The target is a bacterial DUF4440 domain-containing protein.

Target sequence: MTKAQWAAGMKDPTNVAAQSKDMADDYTEFNAQFATRLDGKEMNSRLAEASAKDASRGIAAEMTNPKVQVYNGDVAILTYNYVGMTRDKDGKTEPNRAKSTRVYVKKGDKWMLVHANFAADPLPKD

Starting minibinder sequence: SYEGKSKEELIELALNHDKLSGKEFYNLAKYLNYRYGLEALKAFLKFDKGQITEEEFKKIVEKQ

Co-folded model of the target and the binder:
Amino acid sequence: MTKAQWAAGMKDPTNVAAQSKDMADDYTEFNAQFATRLDGKEMNSRLAEASAKDASRGIAAEMTNPKVQVYNGDVAILTYNYVGMTRDKDGKTEPNRAKSTRVYVKKGDKWMLVHANFAADPLPKD
Amino acid sequence: SYEGKSKEELIELALNHDKLSGKEFYNLAKYLNYRYGLEALKAFLKFDKGQITEEEFKKIVEKQ
């Protein structure tokens, strides 16, 4: 699972099948919108599908400061600072930021996404 | 917005989840999770998929 696969998902947010193609059945996720861990590919795919139908249109997205750590040849941790911008139906733009972690396990010739944490990354105000 | 709704009102919305827009569905899932925890979120998504009955869903959320 690479920058290209991530970028493809951002270009077509309604294509949940493409985004979940390399997601493990037991995938887990933390994100800033939900109070508890989201368990399983089905739960996360259903929520992604719902979000994609009515999401504000993304007008910019960038994976910044990326780092990949590989262990035992078959476990990879991708960390990066997500920086983006969305525009709502009224034309109002808002920044969209996250401290992102993705964990992959190699299965055959394919890296499967097994965990992600999309932690809140608020801009400092005080 | 679900901020001012009671548990009973949120359950009623969940029972009619097929009438919700994608945004409404996502926000309801978020509010059930925020207010009532993981088991309420799991129950809502199982109910959405037809894996538990209306009675089972209500019972789980009411316990939270």

Every structure and binding effect described here is a computational prediction, not a measurement.

The first design pairs L38V with D48N, both in the binder's third helix. Leu38 rests against the target's Thr36, and Asp48 forms a salt bridge with its Arg46. Versus the starting sequence, our working design for now, the pair is predicted to bind far worse. The variant can't be placed reliably on the target. Losing the charge at 48 is a plausible cause, but the shorter side chain at 38 could also matter.

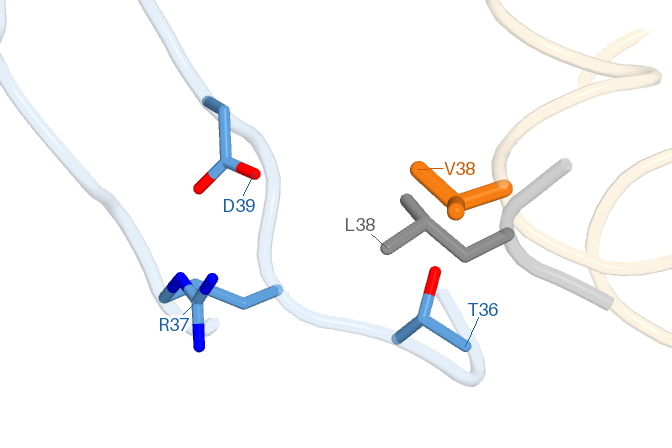
L38V near the target's Thr36, Arg37 and Asp39, with the old side chain gray, the new one orange and target residues blue. Only one of the repeated predictions is pictured each time, with dashes for its possible hydrogen bonds; the text goes by what most predictions agree on, which may be fewer bonds.

D48Y alone trades that same aspartate, the partner of the target's Arg46, for tyrosine. In predicted binding, the advantage goes to the working design by a wide margin. No trustworthy bound structure emerges, and I suspect a bulky, neutral ring is a poor substitute for a small acid beside arginine.

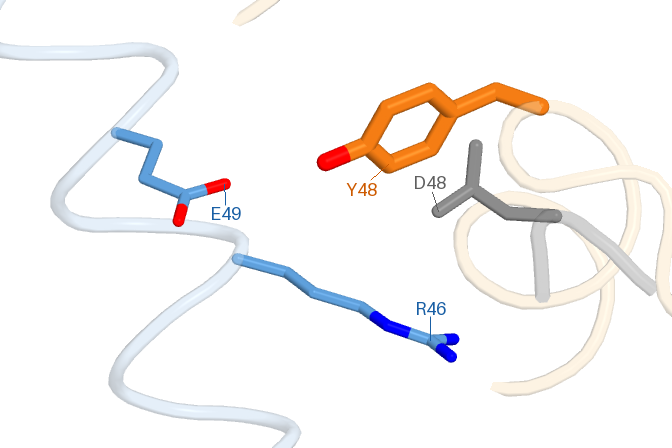
D48Y beside the target's Arg46 and Glu49.

Next come G22V and L41R. Gly22, in the binder's second helix, makes a backbone hydrogen bond to the target's Asp54, while Leu41, in the third, nestles against its Phe34 and Met43. This variant is predicted to bind far less avidly than the working design. Its placement is uncertain. Arginine may bring charge into a greasy patch, or valine may crowd a spot where glycine fits.

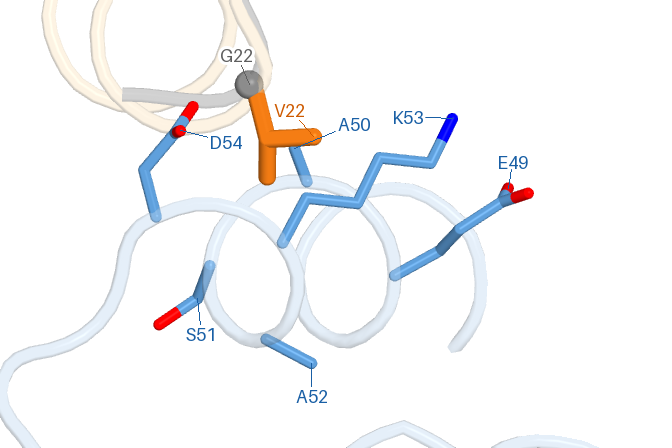
G22V laid onto the working design's pose, with target residues Glu49 through Asp54.

K23Q and D48S replace the lysine that leans on the target's Asp54 and the aspartate that pairs with its Arg46. Introduced into this binder, they are roughly neutral for predicted binding, and the working design stays as it is. Gln23 makes a backbone hydrogen bond to Asp54, and Ser48 hydrogen-bonds to Arg46. Elsewhere, the binder's Leu20, Leu38 and Leu45 gain contacts while its Tyr26 loses some. A small polar residue can apparently stand in for the salt bridge, at least in this company.

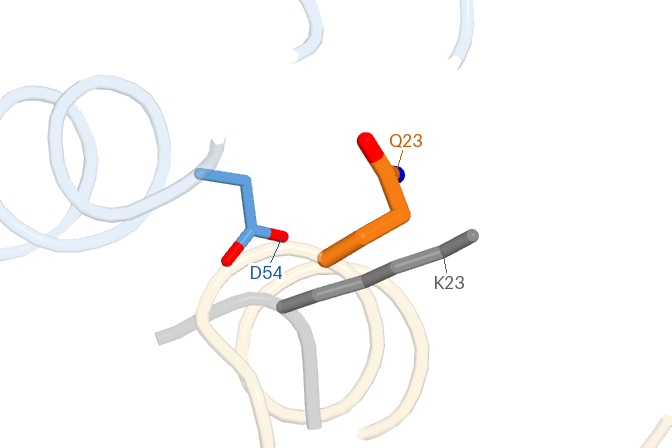
K23Q next to the target's Asp54.

K23R and F25Y both fall in the second helix, where Lys23 meets the target's Asp54 and Phe25 lies against its Arg46 and Ala50. The way I read the prediction, the pair is a loss for binding. Both swaps look conservative, and with no dependable structure, there are no contacts to explain the result.

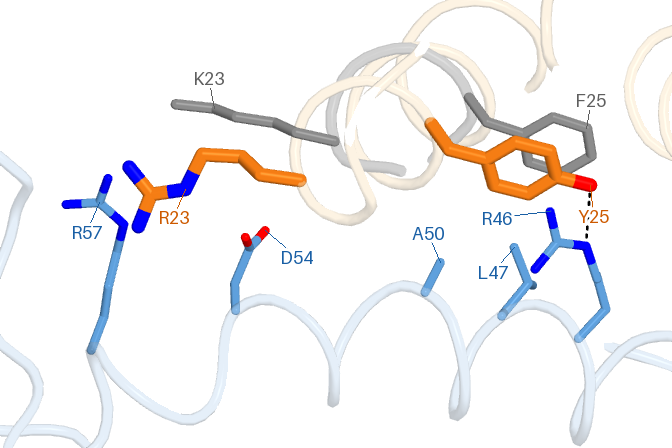
K23R and F25Y among the target's Arg46, Leu47, Ala50, Asp54 and Arg57.

Another design combines S21Q with D48L. Ser21, in a binder loop, only grazes the target's Asp54, whereas Asp48 holds the bridge to its Arg46. Versus the working design, the variant is computed to bind far worse. It finds no convincing position on the target. Leucine offers arginine neither a charge nor a side-chain hydrogen bond, which makes it my main suspect, though this design can't separate the two mutations.

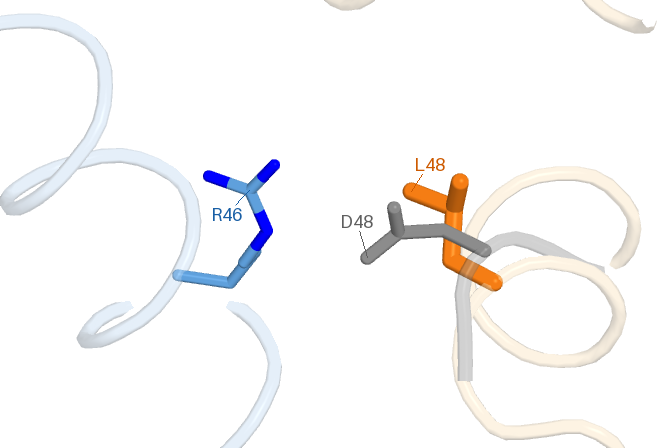
D48L laid onto the working design's pose, beside the target's Arg46.

Now take K30R with Q51K. Lys30, in the second helix, lies along the target's Gln33 and Phe34, and Gln51, in a loop, just brushes its Glu42. Against the working design, the advantage in predicted binding goes to the variant, and both mutations carry forward. Arg30 keeps the same neighbors, while Lys51 forms a salt bridge with Glu42 and the binder's Lys49 gives up its own. Position 51 may be the better place from which to reach that acid, though Arg30 could contribute too.

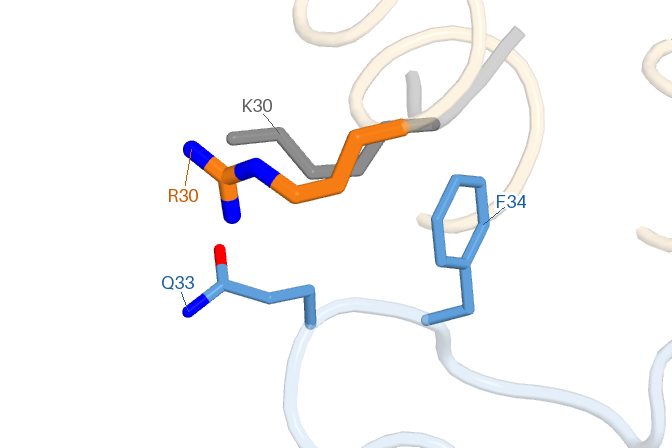
K30R against the target's Gln33 and Phe34.

G4N changes a loop residue with no lasting target contact, and L45V shortens a third-helix leucine that touches the target's Met43. This variant is expected to bind more avidly than the working design, and takes its place. Asn4 stays out of the interface, and Val45 still touches Met43. The binder's Lys42 gains a salt bridge to the target's Asp39, and its Lys49 settles against the target's Arg46. Perhaps valine lets the helix sit more snugly, but its effect isn't isolated.

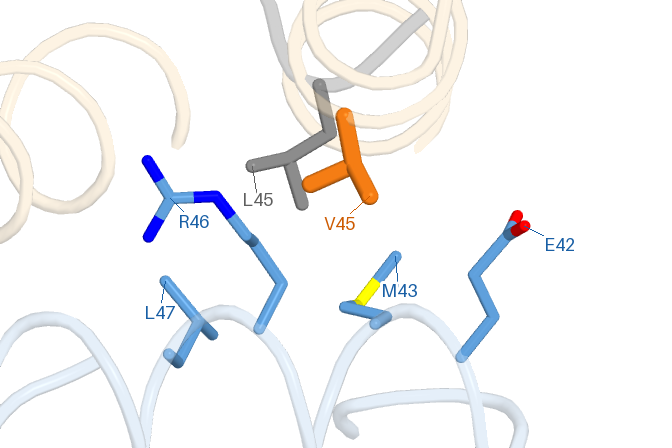
L45V among the target's Glu42, Met43, Arg46 and Leu47.

G22S and D48P come next. In the current working design, Gly22 skims the target's Ala50 and Asp54, and Asp48 both touches and pairs with its Arg46. Together, the mutations are a large setback for predicted binding. Ser22 reaches the target's Ala50 and Lys53, but Pro48 holds no steady contact, and the bridge from binder Lys42 to target Asp39 disappears. Proline probably costs twice, abandoning Arg46 and straining the helix, although serine may share the blame.

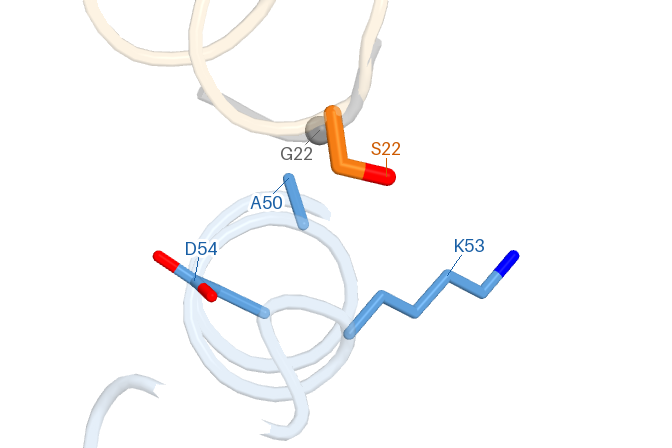
G22S near the target's Ala50, Lys53 and Asp54.

N33Y replaces a second-helix asparagine that sits against the target's Phe34 and hydrogen-bonds to the backbone of its Ala35 and Thr36, as well as to the Thr36 side chain. As I see it, this is a heavy loss for modelled binding. Tyr33 touches Ala35 and Thr36 but makes none of those hydrogen bonds, and the binder's Lys42 again loses its bridge. The compact amide seems to match this target loop in a way a ring cannot.

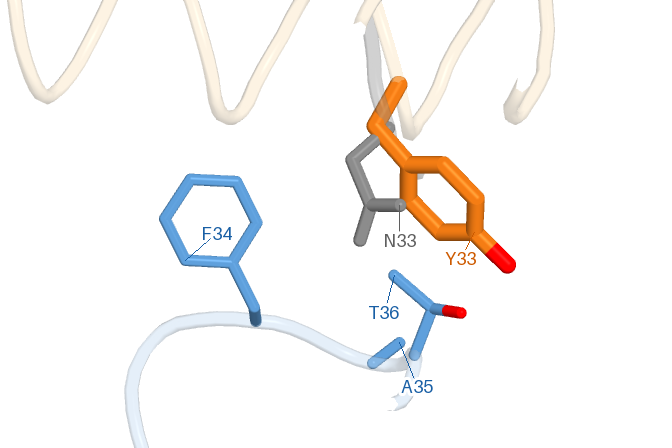
N33Y beside the target's Phe34, Ala35 and Thr36.

D48L now appears alone, removing the acid that pairs with the target's Arg46. Versus the working design, it is predicted to bind far worse. No reliable complex results. Leucine here is therefore enough to do the damage, presumably because it leaves the arginine without a polar partner.

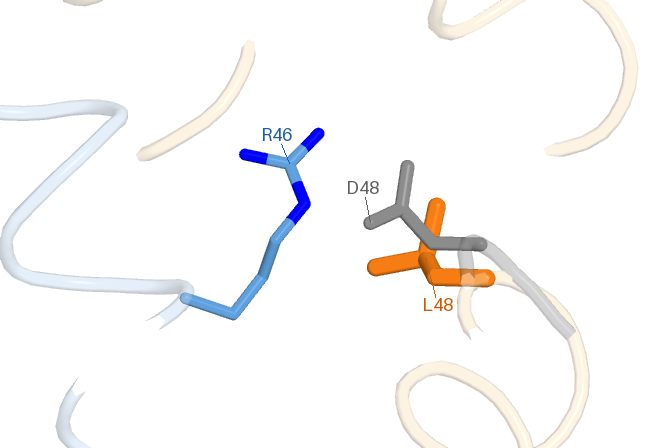
D48L next to the target's Arg46.

N33F and L41I alter the asparagine bonded to the target's Ala35 and Thr36 and the leucine against its Phe34 and Met43. On computed binding, the working design wins easily. The variant's position is unresolved. Phenylalanine can't supply side-chain hydrogen bonds, which fits the tyrosine result, but isoleucine's different branching may hurt as well.

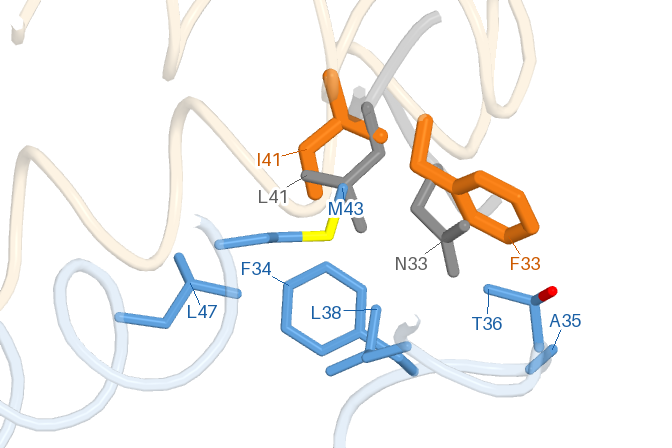
N33F and L41I with the target's Phe34, Ala35, Thr36, Leu38, Met43 and Leu47.

V45A trims the valine touching the target's Met43, and K51D reverses the charge of the lysine bridged to its Glu42. The variant is expected to bind less avidly than the working design. Ala45 still reaches Met43, but Asp51 drops out of contact, and the binder's Lys49 takes back the Glu42 bridge. The binder's Lys42 also lets go of the target's Asp39 and Met43. Repulsion between acids and thinner packing could both play a part.

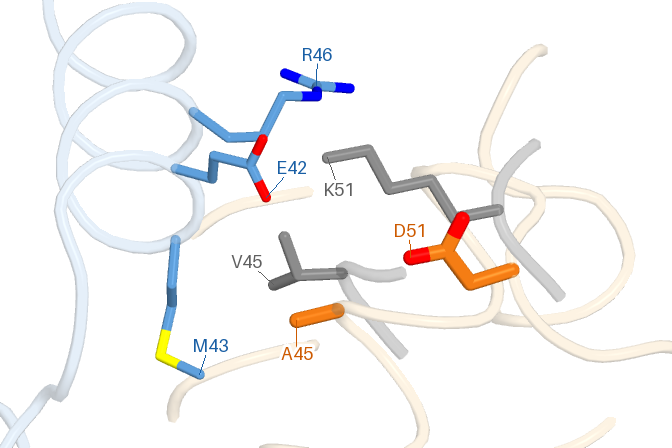
V45A and K51D near the target's Glu42, Met43 and Arg46.

F25L removes the ring that spans the target's Arg46 and Ala50. Introduced into this binder, it is a setback for predicted binding. Leu25 keeps Arg46 but no longer reaches Ala50, suggesting that this stretch of target helix needs a broader side chain to cover it.

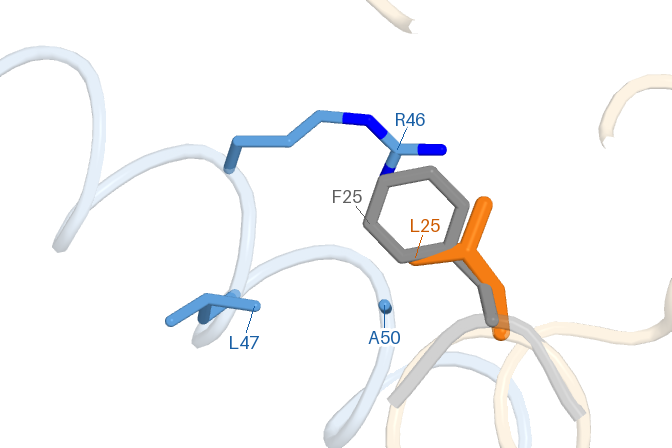
F25L against the target's Arg46, Leu47 and Ala50.

K42R changes the third-helix lysine that bridges to the target's Asp39 and touches its Met43. The way I read the prediction, this is a gain for binding, and it joins the working design. Arg42 keeps both partners. The binder's Leu38 now also meets Met43, while its Ala29 slips off the target's Phe34. Arginine's longer reach and broad charged tip may suit Asp39 better, though the contacts alone don't settle it.

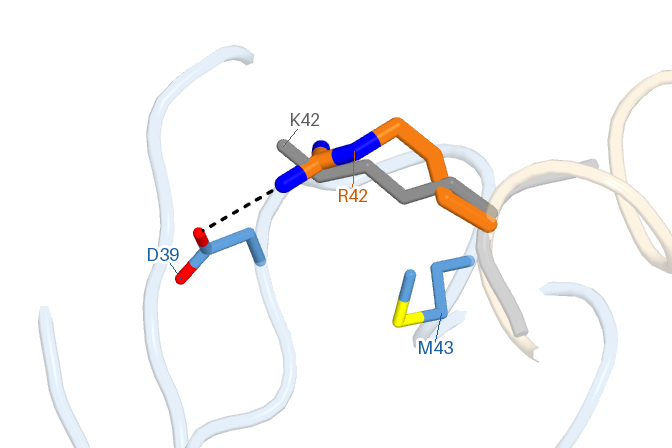
K42R with the target's Asp39 and Met43.

G22V and V45F enlarge two binder residues: Gly22, which hardly meets the target's Ala50 and Lys53, and Val45, now tucked among its Glu42, Met43 and Arg46. The variant is expected to bind far less avidly than the working design. Val22 presses on Ala50 and Lys53, and Phe45 contacts the target's Met43, Arg46 and Leu47. However, the binder's Phe25 loses Ala50, and its Tyr26 and Arg30 lose hydrogen bonds to the target's Gln33. Extra bulk at either site may nudge the second helix out of position.

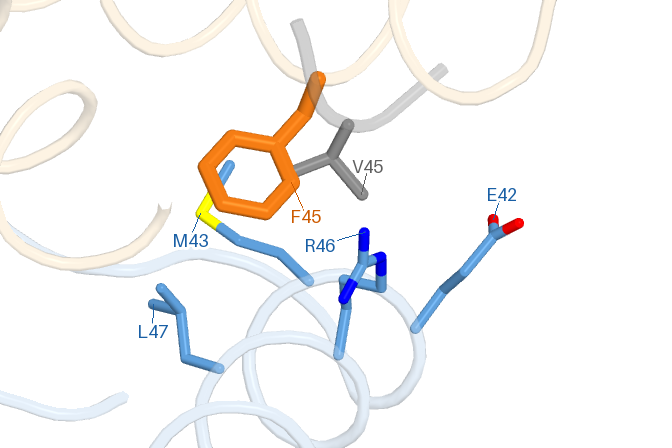
V45F among the target's Glu42, Met43, Arg46 and Leu47.

The best design overall carries G4N, K30R, K42R, L45V and Q51K, and is predicted to bind far better than the start, with a confidently modelled interface.

Final sequence: SYENKSKEELIELALNHDKLSGKEFYNLARYLNYRYGLEALRAFVKFDKGKITEEEFKKIVEKQ

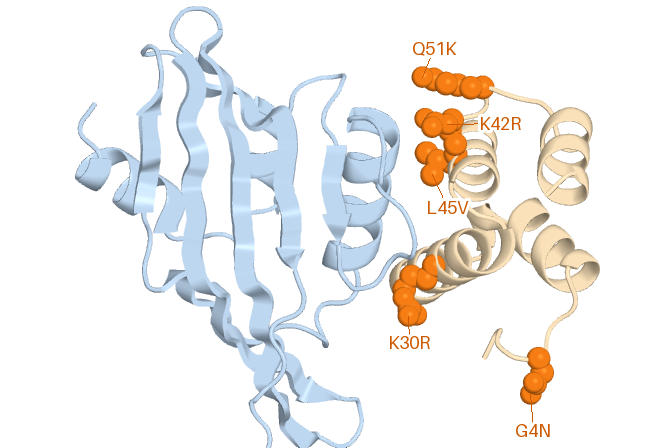
The final complex, with the target pale blue, the binder pale orange and the side chains that differ from the start as orange spheres.

So what does this target want? The predictions favor two helices that cover its Phe34, Met43, Leu47 and Ala50, using aromatic rings at binder positions 25 and 26 and moderate aliphatic side chains at 38, 41 and 45. They also favor hydrogen bonds to the target loop from Gln33 to Thr36, supplied by the binder's Tyr26, Arg30 and especially Asn33. Around that core, they favor matched charges: arginine at 42 for the target's Asp39, lysine at 51 for its Glu42, and aspartate at 48 for its Arg46. Serine at 48 holds even in one paired design, while asparagine in another does not.

The clearest things to avoid are leucine or tyrosine at 48, an aromatic ring at 33, and shrinking Phe25 to leucine. On the less direct evidence of paired mutations, the predictions also discourage replacing Gly22, putting a charge at 41, proline at 48 or an acid at 51, and making position 45 either tiny or bulky.